Editing a nanobody against a Chlorobaculum tepidum nucleotidase

The target is the putative 5'(3')-deoxyribonucleotidase of Chlorobaculum tepidum.

Target sequence: MGTRWFAKNTTMSKNSIVIGVDLDGVCADFYGRMRQIASEWFERPIDELPEEVSWGLSEWGITNPSQYDSLHRFAVTQRELFSSMEAIPGARKYLRQLSDEGFRIRIITHRLFIHYFHATAVQQTVNWLDSHGIPYWDLCFVKEKTQVGADIYIEDSPENVAQLRGRGLFTICFGNSTNRHIEELRAASWQDVYDMIKAFVT

Starting nanobody, numbered sequentially rather than by an antibody scheme: EVQLVESGGGLVQPGGSLRLSCAASGFKISYAVMSWVRQAPGKGLEWIGRILFSVYTNYNPSLKSLVTISRDNSKNTLYLQMNSLRAEDTATYYCARENIRDKGYDYWGQGTTVTVSS

Co-folded model of the target and the binder:
């Protein structure tokens, strides 16, 4: 047996549809703030650092993962990276709209990677979410995004997009310069994200 | 409203090949996990395979060397290519959309019949 089903007449069930939302590069302008910090770190004028970058930030002179990790650690611990980013346009507006329409917003972020600075990362993250008015039901600090579960994922990381999609999970790629090669299910704006989510649940 | 319409069935000789189509309307096929399922006369449903939101596919291990699932997003159409057909492949073939929350199927086509006979 194990067959037969109904066409759904509503977009809602007893269990709300859960949207798993990344922060960096999706809600928070990670690259914009990192560019400012990198300008300071390398003691280079900001106009010498391209706005369009690839994963790993080699365009700014980072040549290996150790250099990236050093910059990233400096940004979080010395320049309040996670609390000082600008919001990506539309994130507040459309997440509030989705929440009002009955979607459960689950923030899923990998920000607890700096040993002995977990309180710092959590504090910056919560302060940022509160100050920018981002609604959420859940705030999850995990490395493996699939461990938390969601019906819809919004990500900018090529590795995370590939991993989630490989598990059959509906994953919207929020477009930026680091992920131009990802053409399917790609959003250029939060309006696109909203439209894609509405189309998905129809 | 969601609709799935299969086509391309018919009579084919053993050893032949056939491509089935499933035209989808009311949703974007790229936003769904789509499966092909078949039912031989007097038998239960047999899952053939699926295509995920990206280009990844999964197949029934017993059939994976004989079938290929693909889609054309511009035509909103799912395909099943079958090769080296045998009499035991005689069945009604359905496309179905997987439910996003449970492992069932929320929409089915009416099916298209393939008969493999000399």
């Amino acid at each position: 047996m194990g067959t037969r089903w109904f066409a759904k007449n509503t977009t809602m069930s007893k269990n709300s549809i859960v949207i798993g939302v990344d922060l960096d590069g999706v809600c928070a302008d990670f690259y914009g703030r990192m560019r400012q910090i990198a300008s300071e770190w390398f003691e280079r004028p900001i106009d010498e650092l391209p706005e369009e970058v690839s994963w790993g930030l080699s365009e700014w002179g980072i040549t290996n993962p150790s250099q990236y990790d050093s910059l990233h650690r400096f940004a979080v611990t010395q320049r309040e990276l996670f609390s000082s980013m600008e919001a990506i346009p539309g994130a507040r507006k459309y997440l509030r709209q989705l929440s009002d329409e009955g979607f459960r917003i689950r923030i899923i972020t990998h920000r607890l990677f700096i040993h002995y600075f977990h309180a710092t990362a959590v504090q910056q993250t919560v302060n940022w979410l509160d100050s920018h008015g981002i609604p959420y039901w859940d705030l999850c600090f995990v490395k493996e995004k699939t461990q938390v579960g969601a019906d819809i994922y919004i990500e900018d990381s090529p590795e995370n997009v590939a991993q989630l999609r490989g598990r059959g999970l509906f994953t919207i790629c929020f477009g930026n310069s680091t992920n131009r090669h990802i053409e399917e299910l790609r959003a250029a704006s939060w309006q696109d994200v909203y439209d894609m989510i509405k189309a998905f649940v129809t | 409203e969601v609709q799935l319409v299969e086509s391309g069935g018919g009579l084919v000789q053993p050893g032949g090949s056939l491509r089935l189509s499933c035209a989808a309307s009311g949703f974007k096929i790229s936003y769904a996990v789509m499966s092909w399922v078949r039912q031989a006369p007097g038998k239960g449903l047999e899952w053939i395979g699926r295509i995920l939101f990206s280009v990844y596919t999964n197949y029934n291990p017993s059939l994976k060397s004989l079938v290929t699932i693909s889609r054309d997003n511009s035509k909103n159409t799912l395909y099943l290519q079958m090769n080296s057909l045998r009499a035991e492949d005689t069945a009604t073939y359905y496309c179905a959309r997987e439910n996003i929350r449970d492992k069932g199927y929320d929409y089915w086509g009416q099916g298209t019949t393939v008969t493999v006979s000399s």

Every structure and outcome here is a computer prediction, with nothing measured in a lab.

Trial 1. The edits are L52→P/S54→G, both in the binder's CDR2 loop. L52 rests against target G168, while S54 only grazes target E184. The variant's predicted affinity is about level with that of the starting sequence, which remains the working design. P52 still meets G168, and G54 has no lasting contact. The binder shifts, and its F53 trades target F200 for R165. Gains and losses may simply cancel, and neither original side chain appears essential in this arrangement.

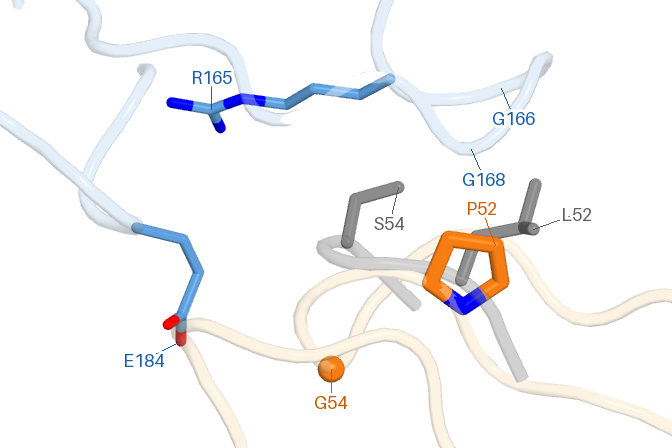
Close-up of L52→P/S54→G, with old side chains in gray, new ones in orange, and target R165, G166, G168 and E184 in blue. Each close-up shows one of several predicted models, with close polar atoms joined by dashes; a bond that most other predictions lack is treated as absent in the text.

Trial 2. V33→Y changes a CDR1 valine that only just reaches target G168. From what the model says, this edit likely enhances binding by a large margin, and it enters the working design. Y33 hydrogen-bonds to the backbone of G168 and lies against target F200. The binder resettles, with its L52 moving from target G168 to F170 and its F53 picking up target R165 and E184. Tyrosine probably suits this spot because it spans a gap that valine cannot, offering a ring to the phenylalanine and a hydroxyl to a backbone that glycine leaves accessible.

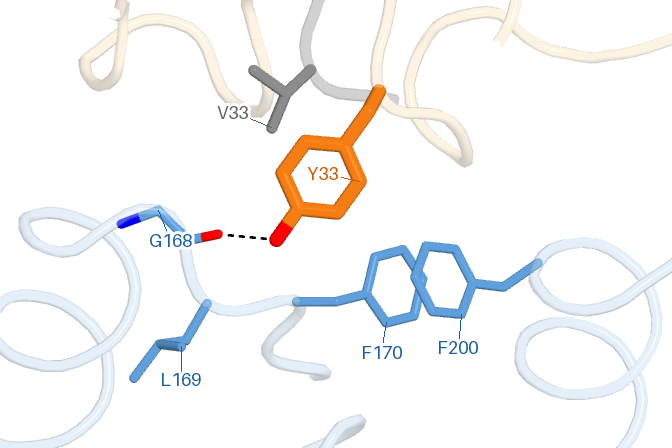
Close-up of V33→Y with target G168, L169, F170 and F200.

Trial 3. N58→E puts a negative charge on a CDR2 position that has no consistent contact with the target. Under this edit, the interface is predicted to become stronger, and E58 is carried forward. The glutamate finds no steady partner either, so the contacts do not explain the gain.

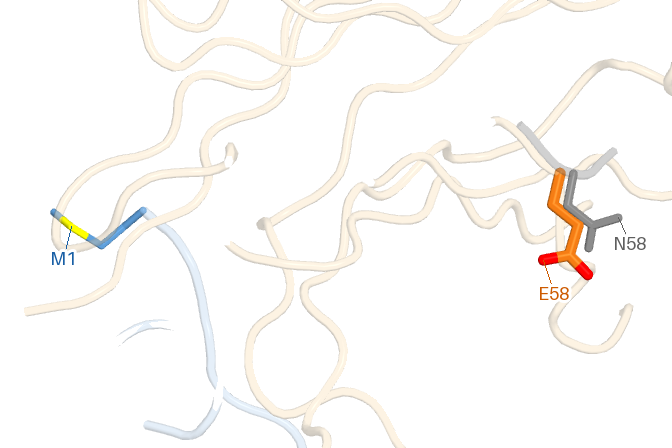
Close-up of N58→E with target M1.

Trial 4. Y56→N replaces a CDR2 ring that lies along target G166, R167 and G168 with a small amide. This variant is expected to bind less tightly than the working design, so Y56 stays. N56 still touches R167 and G168 and hydrogen-bonds to the backbone of G166. The binder moves, however, and although new hydrogen bonds form elsewhere, its L52 leaves target F170 and its S54 loses a backbone hydrogen bond to target E184. A broad ring may seat this loop better than the added polar contacts can.

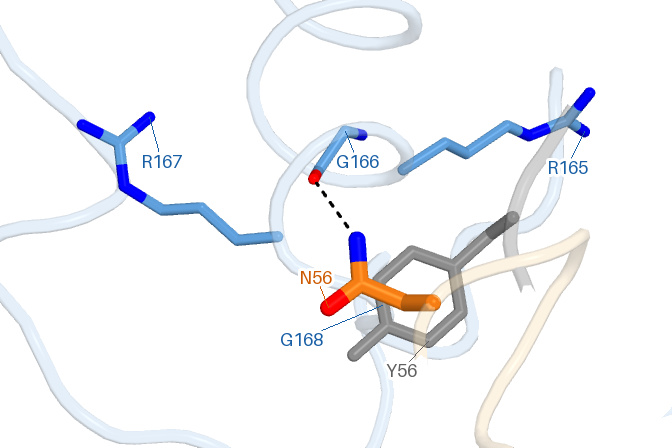
Close-up of Y56→N with target R165, G166, R167 and G168.

Trial 5. Y33→I puts a branched aliphatic side chain in place of the tyrosine that bonds to the backbone of target G168 and contacts F200. Set against the working design, its computed binding is worse, and Y33 is kept. I33 touches G168 but has neither the hydrogen bond nor the F200 contact. As the binder shifts, its Y31 reaches F200, while its S54 loses its hydrogen bonds to target E184. With valine and isoleucine both trailing tyrosine, hydrophobicity alone seems insufficient here, though these variants do not separate the ring's contribution from the hydroxyl's.

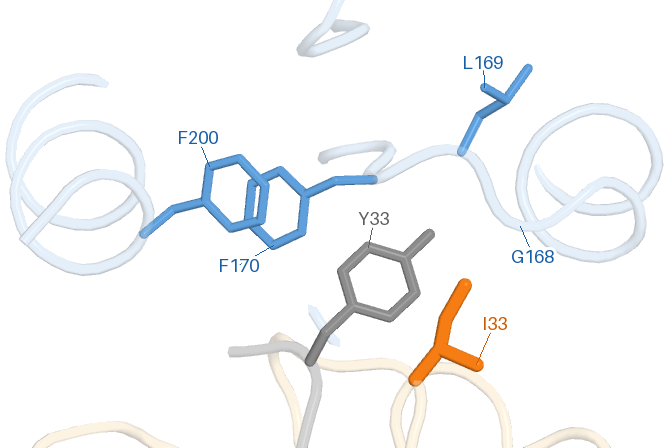
Close-up of Y33→I with target G168, L169, F170 and F200.

Trial 6. Y56→F removes only the hydroxyl from the ring lying over target G166, R167 and G168. Predicted affinity comes out about even, and the working design keeps its tyrosine. F56 covers the same stretch, while a shift brings binder L45 to target F6 and binder R50 close to the like charge of target R4. Read beside the asparagine in trial 4, this suggests that the ring is what matters at position 56 and that the hydroxyl is dispensable.

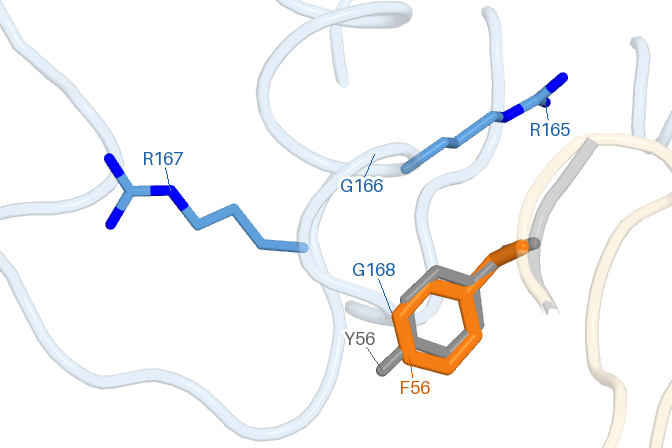
Close-up of Y56→F with target R165, G166, R167 and G168.

Trial 7. F53→W/K103→F alters CDR2 and CDR3 together. Binder F53 sits among target R165, L169, F170, E184 and L185, whereas binder K103 merely brushes target D151. The model indicates that the pair likely diminishes binding greatly, and neither edit is kept. The binder can no longer be placed reliably on the target, so there are no new contacts to read. Tryptophan may be too bulky for the site that phenylalanine fills, but the change at 103, which removes a positive charge, could also be responsible.

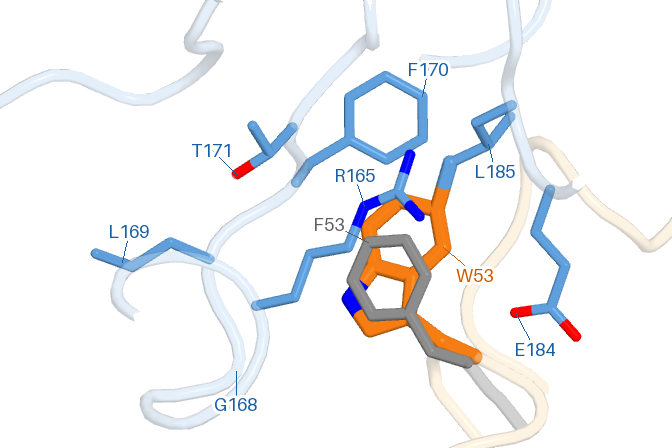
Close-up of F53→W with target R165, L169, F170, E184, L185 and their neighbours.

Trial 8. I100→F enlarges a CDR3 residue that leans on target F200 and V201. With this edit, the modelled interface becomes neither clearly stronger nor weaker, and I100 remains. F100 keeps F200, gives up V201, and reaches target I17 and D151. Next door, binder R101 leaves I17 and bonds to the backbones of target T11 and V201, while binder R97 loses its bond to target T202. The site seems to accept either hydrophobic shape, rearranging its contacts without a net benefit.

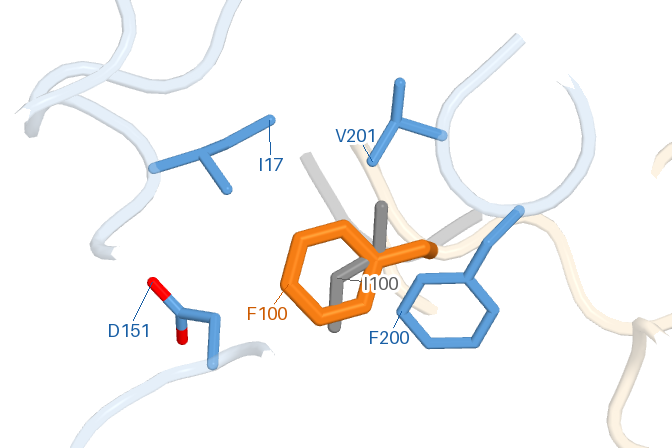
Close-up of I100→F with target I17, D151, F200 and V201.

Trial 9. S54→K changes a serine that, in the working design, hydrogen-bonds to target E184 through both its backbone and its side chain. The variant is predicted to hold the target less tightly, so S54 stays. K54 retains only the backbone bond, and binder Y31 loses target M196, although some contacts appear elsewhere. A lysine beside a glutamate might suggest a salt bridge, but none forms in the model. The short serine probably places its hydroxyl at a distance that the long, flexible lysine cannot easily match with its amine.

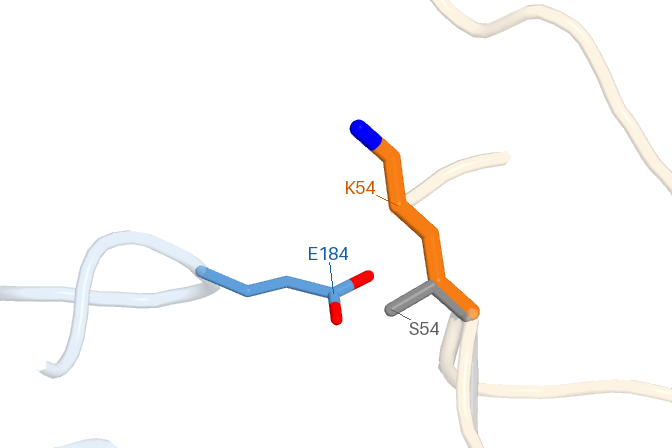
Close-up of S54→K with target E184.

Trial 10. R101→H/Y105→M makes two changes in CDR3, where R101 lies against target I17 and Y105 has only a glancing contact with target W5. Compared with the working design, predicted binding is judged worse, and both edits are dropped. H101 touches target M12, K14 and I17 and bonds to the backbones of S13 and V201, while M105 scarcely reaches target F6. The binder also shifts, and its F53 loses target L169. The contacts do not readily explain the loss, and neither edit can be singled out. A residue can gain partners while the design as a whole declines.

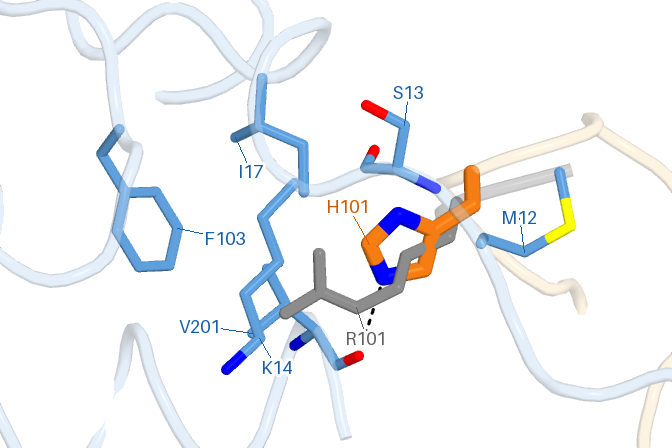
Close-up of R101→H with target M12, S13, K14, I17, F103 and V201.

Trial 11. D102→L/Y105→F makes two CDR3 positions less polar. D102 lightly touches target N9 and M12, and Y105 skims target W5. The result is a slight gain in predicted affinity, and both edits join the working design. The new side chains make the same faint contacts as the old ones, while binder I100 gains target D151 and binder F53 loses target L169. Removing a negative charge from a loop near the acidic D151 may help, but this is tentative, and the small gain belongs to the pair.

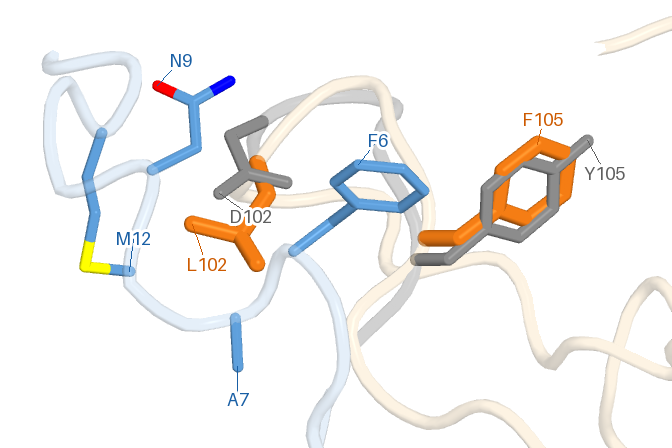
Close-up of D102→L/Y105→F with target F6, A7, N9 and M12.

Trial 12. K28→T/Y31→S shortens two CDR1 side chains. K28 has no regular partner, while Y31 lies on a hydrophobic patch formed by target L185, M196 and A199. According to the model, these edits likely weaken binding severely, and the working design is unchanged. T28 remains without a steady contact, and S31 only grazes the patch and its neighbours. The binder shifts, and its framework picks up contacts near the target's N-terminus. Uncovering the hydrophobic patch is the likeliest cause, although Y31→S is not tested alone.

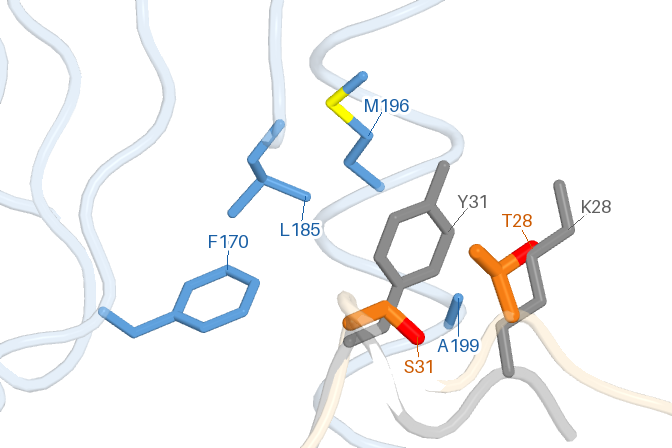
Close-up of K28→T/Y31→S with target F170, L185, M196 and A199.

Trial 13. Y31→D/S54→A replaces both the ring over target L185, M196 and A199 and the serine bonded to target E184. Under these edits, the interface is expected to become far weaker, and neither is adopted. No dependable arrangement of the complex emerges. Aspartate would bring a charge to a nonpolar surface, where shedding its water is costly, and alanine has no hydroxyl to offer E184. Either change could hurt, in keeping with trials 9 and 12, but their shares cannot be separated.

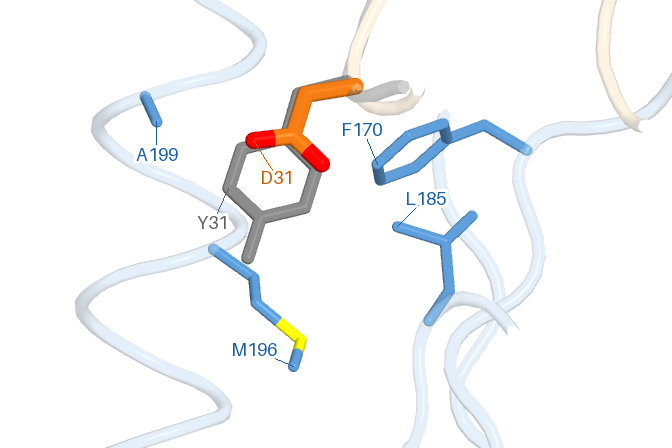
Close-up of Y31→D with target F170, L185, M196 and A199.

Trial 14. Y33→I/L52→P changes the tyrosine that engages target G168 and F200 and the leucine that now rests on target F170. Against the working design, computed binding is rated far worse, and the pair is set aside. The binder's position is too uncertain for contacts to be assigned. Y33→I is already unfavorable alone in trial 5, and proline may add to the damage by constraining CDR2 or giving up F170. L52→P is tolerated alongside S54→G in trial 1, but there residue 52 has a different partner, so that tolerance need not carry over.

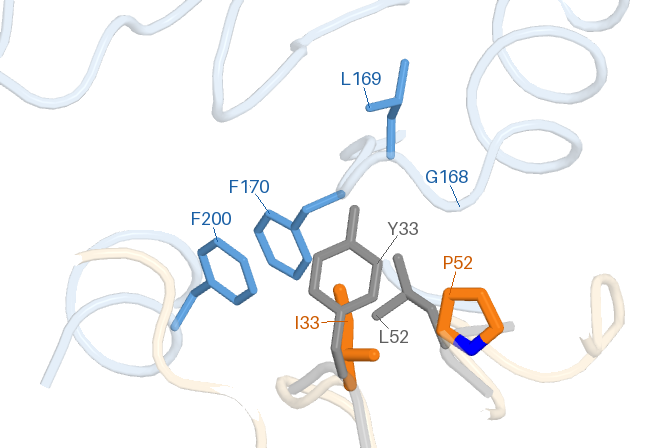
Close-up of Y33→I/L52→P with target G168, L169, F170 and F200.

The best design overall carries V33→Y/N58→E/D102→L/Y105→F. Its predicted binding is far better than that of the starting nanobody, though confidence in the modelled interface is only moderate.

Final sequence: EVQLVESGGGLVQPGGSLRLSCAASGFKISYAYMSWVRQAPGKGLEWIGRILFSVYTEYNPSLKSLVTISRDNSKNTLYLQMNSLRAEDTATYYCARENIRLKGFDYWGQGTTVTVSS

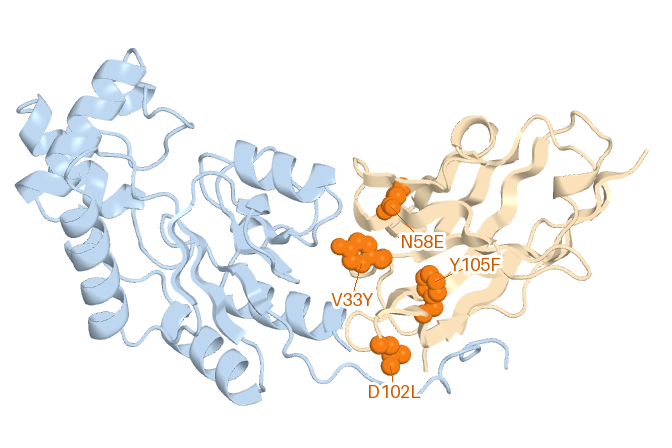
The whole final complex, with the target in pale blue, the binder in pale orange, and the side chains that differ from the start as orange spheres.

For this target, the predictions favor a binder that lays aromatic side chains across the surface formed by target R165 to F170, E184, L185 and the helix carrying M196, A199 and F200. The clearest preference is for tyrosine at binder position 33, where it reaches both the backbone of target G168 and the side chain of F200. Position 56 favors a ring, either tyrosine or phenylalanine, and position 54 favors a small hydrogen-bonding serine facing target E184, which also forms a salt bridge with binder R71. Binder Y31 on the hydrophobic patch, and L52 and F53 around target F170, look worth preserving, though that evidence comes from paired edits.

In CDR3, the predictions accept isoleucine or phenylalanine at position 100 and slightly favor the less polar L102 and F105 together. They also favor binder E58, for no visible structural reason. They advise against valine or isoleucine at 33, asparagine at 56 and lysine at 54. With less certainty about which edit is to blame, they also disfavor small polar or acidic residues at 31 and the combinations F53→W/K103→F, R101→H/Y105→M and Y33→I/L52→P.